The binder covers a surface of the target, a DUF3601 domain-containing protein from Enterobacteriaceae, where strands bearing lysines and a tyrosine meet a tryptophan-rich loop near the chain's end. It is a three-helix minibinder of 77 residues. All structures here are computer models, and effects on binding are predicted from their interfaces, not measured.

Target sequence: MDTRQLKQAYAHLVAGKYYKVAKTFVDYDGATRFEGEVWKFVGSSFLAYESGLSLFFKIKGKVVQVRLQAIPEEQSHITEHLDQYFVEHNPWWQFW

Starting binder sequence: MPSREELMAILESLYANDPAFRRDVVRQARAANGQPELKEGEPEGGVTEADVRAILEMMIDMYLDDMEEAQRRQQQQ

Predicted starting complex, target first:
Amino acid sequence: MDTRQLKQAYAHLVAGKYYKVAKTFVDYDGATRFEGEVWKFVGSSFLAYESGLSLFFKIKGKVVQVRLQAIPEEQSHITEHLDQYFVEHNPWWQFW
Amino acid sequence: MPSREELMAILESLYANDPAFRRDVVRQARAANGQPELKEGEPEGGVTEADVRAILEMMIDMYLDDMEEAQRRQQQQ
Repeated sequence: MDTRQLKQAYAHLVAGKYYKVAKTFVDYDGATRFEGEVWKFVGSSFLAYESGLSLFFKIKGKVVQVRLQAIPEEQSHITEHLDQYFVEHNPWWQFW
Repeated sequence: MPSREELMAILESLYANDPAFRRDVVRQARAANGQPELKEGEPEGGVTEADVRAILEMMIDMYLDDMEEAQRRQQQQ
């Protein structure tokens, strides 16, 4: 997907900033995302018809789509509490 | 611009001398291995020196990517 067309901010997430995964979770595609990882936020997109939130992060040098379906049976416990799952992280070079 | 070797020396020094930094690196290494979360107060462990080095290398990659992106933005603005 062309990242230039993504929303540059969603909830507390701002493109270009780093976030630590604060709680392990499983995304819509069944991938486990482990607490402790540090990711750079790239942007988001939302598909209202499917209640589909896509968060794009740079992980290990690659832009990765993390899909979350915002309904109770799926990932609404995550999409409604994003600040509990992704906590702003100050990179080690912050004050250089 | 610091070389990759200079950046690694800085990170290795931080790892050796800064307990909070070391704990954060170990947490990242455990996450990369799919290991259980470190609990509050739990001693650091369960990772190899190679695991730690991989995280430090990734942190260097993040720094360099940010610096390159910042330079591109300055040239466009």

The binder's first helix rests on the target's Trp92 and Trp96. Its second helix crosses the target's Gly36 and Val38, and the following loop reaches the target's Thr24 and Glu35. The third helix lies along the target's Tyr18 and tryptophans, pairing acidic side chains with the target's Lys40 and Lys58.

## Variant 1: positions 31 and 60

With alanine 31 to leucine and isoleucine 60 to valine, the predicted hold on the target is far looser than the starting design's. Ala31, in the second helix, lies against the target's Phe34 and Gly36, while Ile60 only grazes the target's Trp92. The variant cannot be placed reliably. Crowding by leucine is plausible, but the two mutations are not separated.

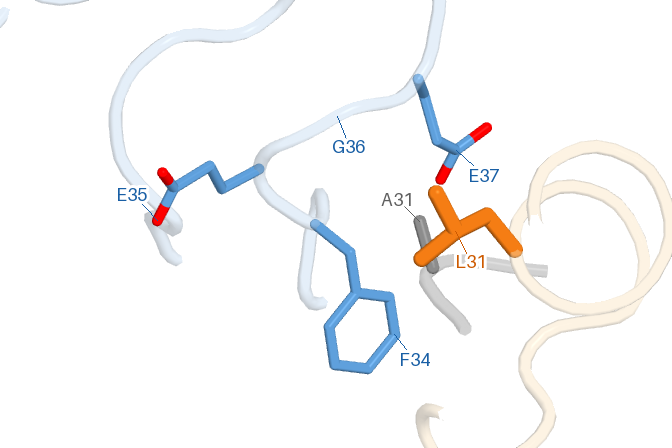
Alanine 31 to leucine beside the target's Phe34 and Gly36, with the old side chain gray, the new one orange and target residues blue. In every panel, a dashed line is a polar contact in that particular model; the text goes by what most predictions agree on, which may be fewer bonds.

## Variant 2: position 41

The expectation is that glycine 41 to asparagine leaves binding essentially unchanged. Neither residue keeps a contact with the target from this loop position, which probably explains the tolerance. The mutation is not kept.

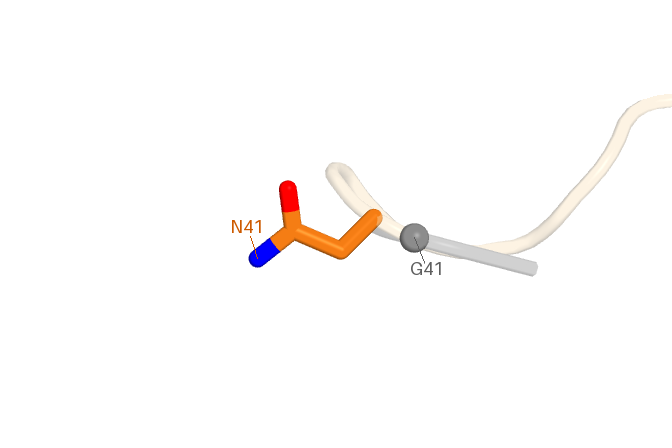
Glycine 41 to asparagine, with no target residue near enough to draw.

## Variant 3: positions 31 and 37

Combining alanine 31 to leucine with glutamate 37 to isoleucine is predicted to strongly disfavor complex formation. The binder's Glu37 hydrogen bonds to the target's Thr24, which an isoleucine side chain cannot do. No dependable bound arrangement emerges, and suspicion falls on Leu31, shared with variant 1, though it is not tested alone.

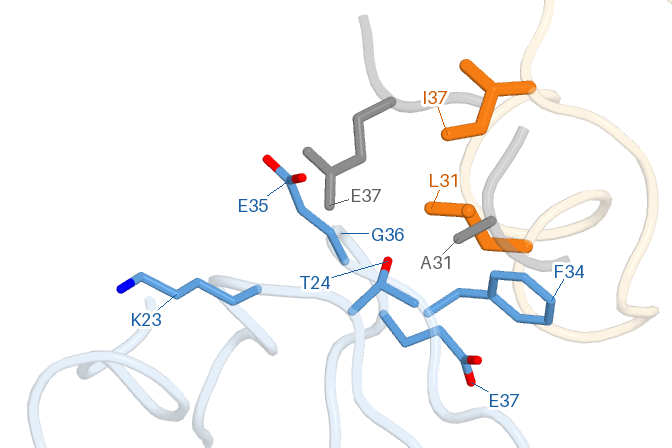
Alanine 31 to leucine and glutamate 37 to isoleucine, near the target's Thr24, Glu35 and Gly36.

## Variant 4: position 63

The binder is changed by tyrosine 63 to glutamine, and predicted binding is impaired. From the third helix, Tyr63 touches the target's Trp92, Trp93 and Trp96. Glutamine reaches only the first two, and the binder's Met59 loses its backbone hydrogen bond to Trp92. A broad aromatic ring seems better suited to this cluster than a polar amide.

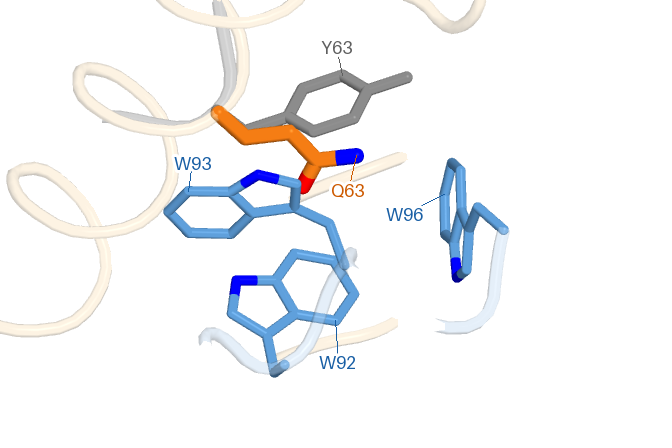
Tyrosine 63 to glutamine among the target's Trp92, Trp93 and Trp96.

## Variant 5: position 69

In the models, the glutamate 69 to aspartate form performs on a par with the best design so far. Glu69 has no lasting contact, whereas aspartate forms a salt bridge with the target's Lys40. That lysine already pairs with the binder's Asp66, so another partner may add little. The mutation is set aside.

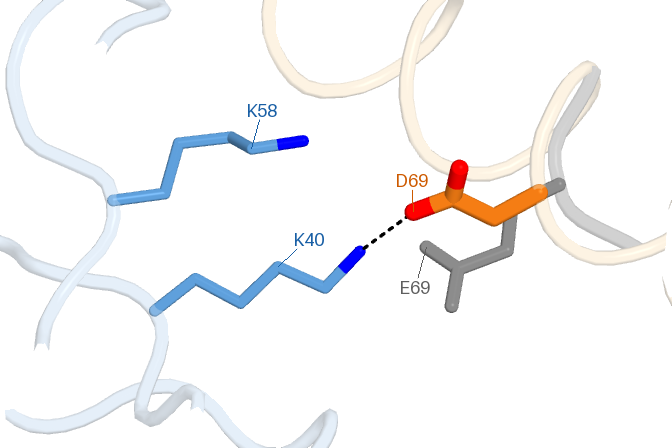
Glutamate 69 to aspartate near the target's Lys40 and Lys58.

## Variant 6: position 31

Judged against the best design so far, the alanine 31 to methionine variant has a far looser predicted hold. Methionine touches the target's Gly36 and Glu37, but the binder's Asp24 and Arg27 lose their salt bridges to the target's Lys20 and Glu35. Glycine lets a helix approach closely, and a long side chain opposite it probably levers that helix away.

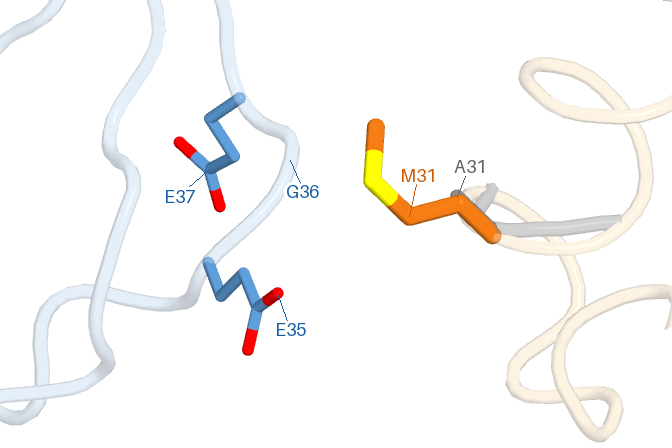
Alanine 31 to methionine by the target's Glu35, Gly36 and Glu37, with the old binder laid onto the new pose.

## Variant 7: positions 31 and 62

Alanine 31 to tryptophan with methionine 62 to tryptophan is expected to weaken binding greatly. Met62 normally sits against the target's Tyr18, Val38 and Trp93. No trustworthy complex results, so either ring could be responsible, although excess bulk at position 31 would agree with variant 6.

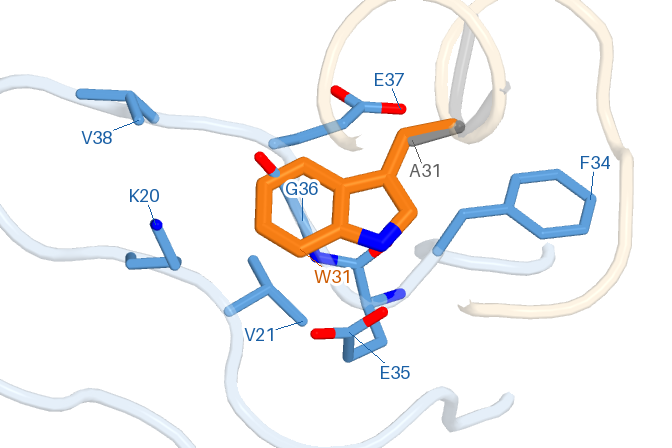
Alanine 31 to tryptophan, laid onto the earlier design's pose, near the target's Phe34, Gly36 and Val38.

## Variant 8: positions 58 and 69

Methionine 58 to glutamine with glutamate 69 to aspartate likely leaves complex formation unaffected in the models. Binder residue 58 only brushes the target's Lys60 in either form. Asp69 bridges to the target's Lys40 and Lys58, again without evident benefit, perhaps because water competes for exposed charges. Neither mutation is retained.

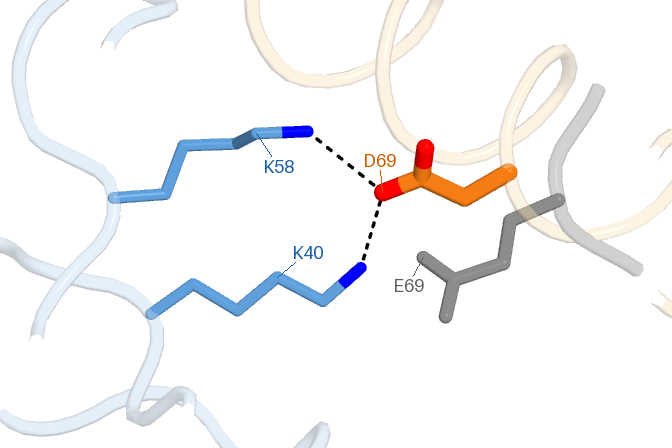
Glutamate 69 to aspartate with the target's Lys40 and Lys58.

## Variant 9: positions 27 and 63

The binder takes arginine 27 to histidine and tyrosine 63 to isoleucine, and what follows is severe impairment of predicted binding. The mutations remove an arginine paired with the target's Glu35 and the ring that spans the target's tryptophans. The variant finds no convincing placement. Losing the ring may matter, as in variant 4, but its share is unknown.

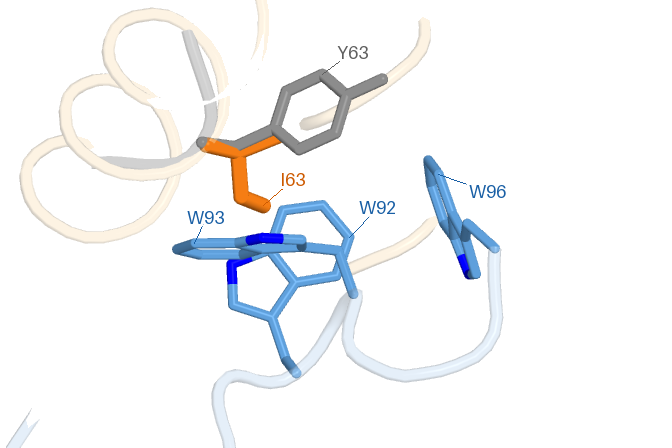
Tyrosine 63 to isoleucine, laid onto the earlier design's pose, among the target's Trp92, Trp93 and Trp96.

## Variant 10: positions 37 and 58

The form with glutamate 37 to proline and methionine 58 to glutamate is predicted to perform better than the best design so far. Proline gives up the hydrogen bonds to the target's Thr24 but still touches the target's Glu35, now without a repelling charge. Glu58 settles against the target's oppositely charged Lys60. Either could explain the gain, which comes even though the binder's Arg27 loses its salt bridge. Both mutations are carried forward.

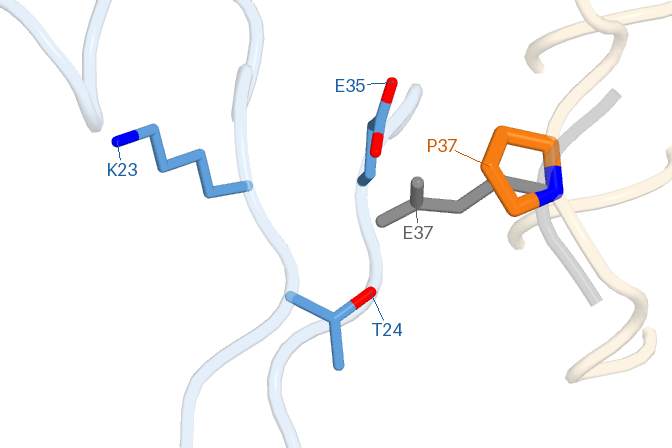
Glutamate 37 to proline beside the target's Lys23, Thr24 and Glu35.

## Variant 11: positions 58 and 59

With glutamate 58 to leucine and methionine 59 to glutamine, the computed hold is far looser than that of the best design so far. Binder residue 58 moves from the target's Lys60 to its Val38, and Gln59 loses methionine's packing and backbone hydrogen bond with the target's Trp92. The whole binder shifts, its Leu7 leaving the target's Trp96 and its Tyr63 leaving Trp92. Met59 may be an anchor, though its effect is not isolated.

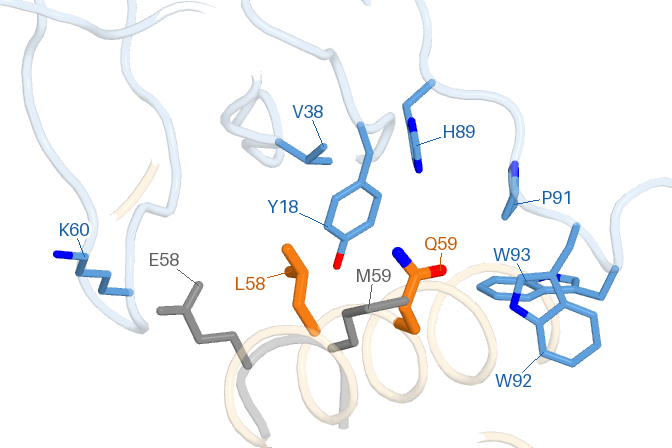
Glutamate 58 to leucine and methionine 59 to glutamine, near the target's Val38, Lys60 and Trp92.

## Variant 12: positions 14 and 62

The expectation is that leucine 14 to arginine with methionine 62 to aspartate strengthens binding. Leu14 makes no regular contact, while arginine just reaches the target's Trp92. Asp62 touches the target's Tyr18 and Trp93, as methionine does. These contacts explain little, though another acid may suit the nearby target lysines. Both mutations are kept.

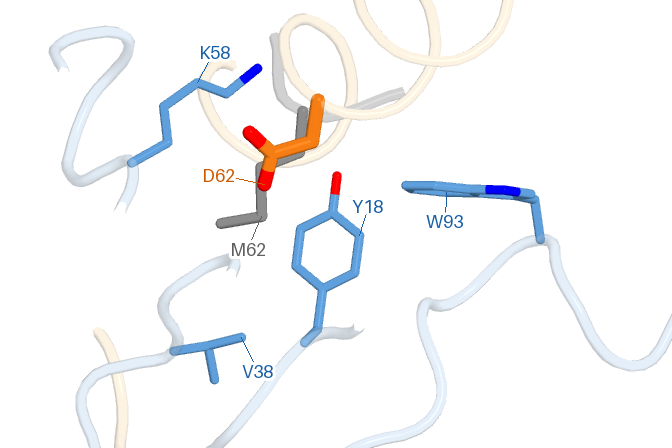
Methionine 62 to aspartate with the target's Tyr18, Val38, Lys58 and Trp93.

## Variant 13: position 27

Arginine 27 to asparagine is predicted to favor complex formation. By now Arg27 only skims the target's Gly36, and asparagine does the same, so the contacts give no reason for the gain. Shedding a long, unpaired positive side chain near a lysine-rich surface may help. Asn27 is carried forward.

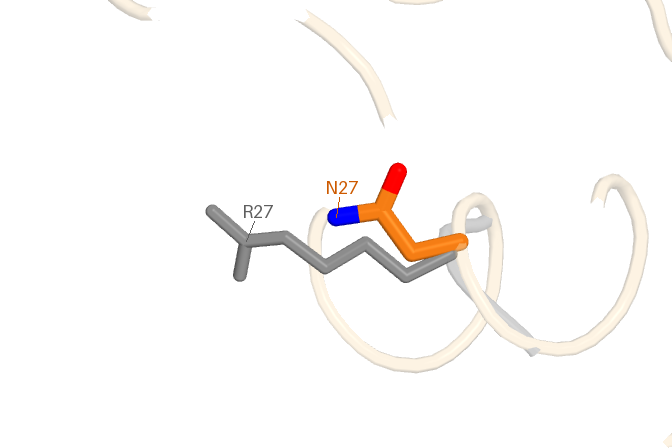
Arginine 27 to asparagine, with no target residue close enough to show.

## Variant 14: position 24

The binder is changed by aspartate 24 to histidine, and modelled binding suffers. Asp24, in the second helix, forms a salt bridge with the target's Lys20, whereas histidine leans on the target's His89. That contact apparently does not make up for the charge pair.

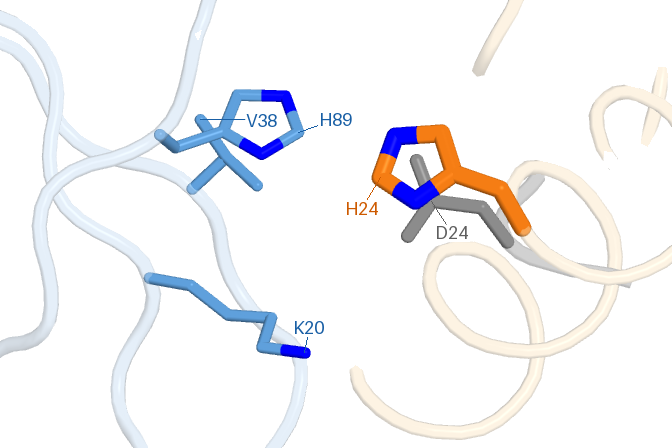
Aspartate 24 to histidine near the target's Lys20, Val38 and His89.

## Variant 15: positions 10 and 63

The form with isoleucine 10 to methionine and tyrosine 63 to phenylalanine is predicted to match the best design so far. Met10 keeps the contact with the target's Trp96, and Phe63 still meets all three tryptophans, suggesting that the ring matters more than the hydroxyl. The binder's Arg14 loses a hydrogen bond that it makes by this stage to the target's Trp92 backbone. Neither mutation is adopted.

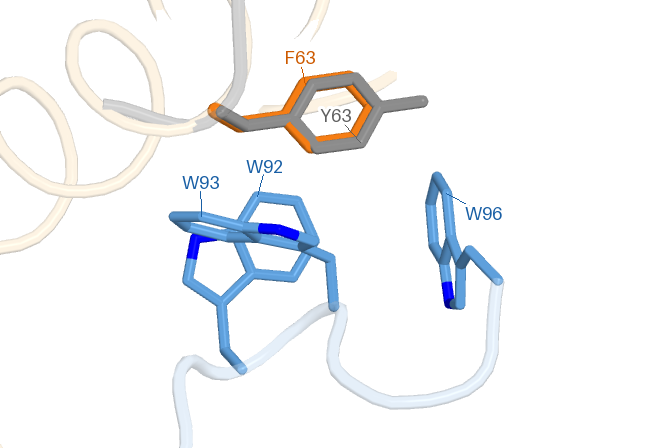
Tyrosine 63 to phenylalanine among the target's Trp92, Trp93 and Trp96.

## Variant 16: positions 14 and 37

With arginine 14 to tyrosine and proline 37 to lysine, the predicted hold is neither firmer nor looser than that of the best design so far. Tyr14 trades the hydrogen bond for glancing contact with the target's Trp92 and Trp96, while Lys37 adds a salt bridge to the target's Glu35. The effects may cancel, or both may be small. Neither mutation is kept.

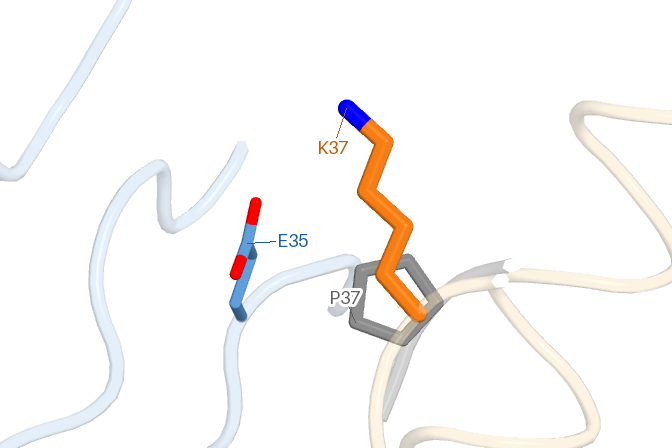
Proline 37 to lysine beside the target's Glu35.

## What the predictions favor

Variant 13 is the best overall, with far better predicted binding than the start. It carries leucine 14 to arginine, arginine 27 to asparagine, glutamate 37 to proline, methionine 58 to glutamate and methionine 62 to aspartate.

Final binder sequence: MPSREELMAILESRYANDPAFRRDVVNQARAANGQPPLKEGEPEGGVTEADVRAILEEMIDDYLDDMEEAQRRQQQQ

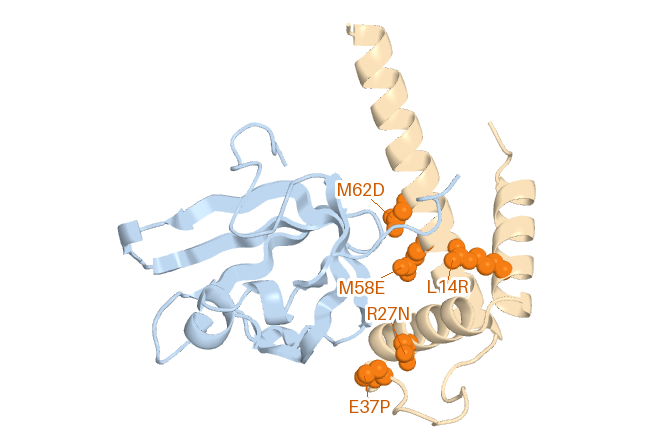
The final complex, with the target pale blue, the binder pale orange and side chains that differ from the start as orange spheres.

The predictions favor a binder that covers the target's tryptophans with an aromatic ring at position 63, supported by nonpolar side chains at 7, 10, 11 and 59. Binder position 31 is best kept as small as alanine, opposite the target's Gly36.

Acidic residues suit the target's lysines. The binder's Asp24 pairs with Lys20, its Asp65 with Lys58, and its Asp66 and Glu69 with Lys40, although aspartate at 69 brings no advantage. Acids at binder positions 58 and 62, proline at 37 and arginine at 14 accompany gains, each as half of a pair of mutations, while asparagine at 27 helps in its own right.

The changes to avoid are bulk at 31, loss of the ring at 63 and loss of the acid at 24. The models also count against combining leucine at 58 with glutamine at 59, which shifts the binder on the target's tryptophans.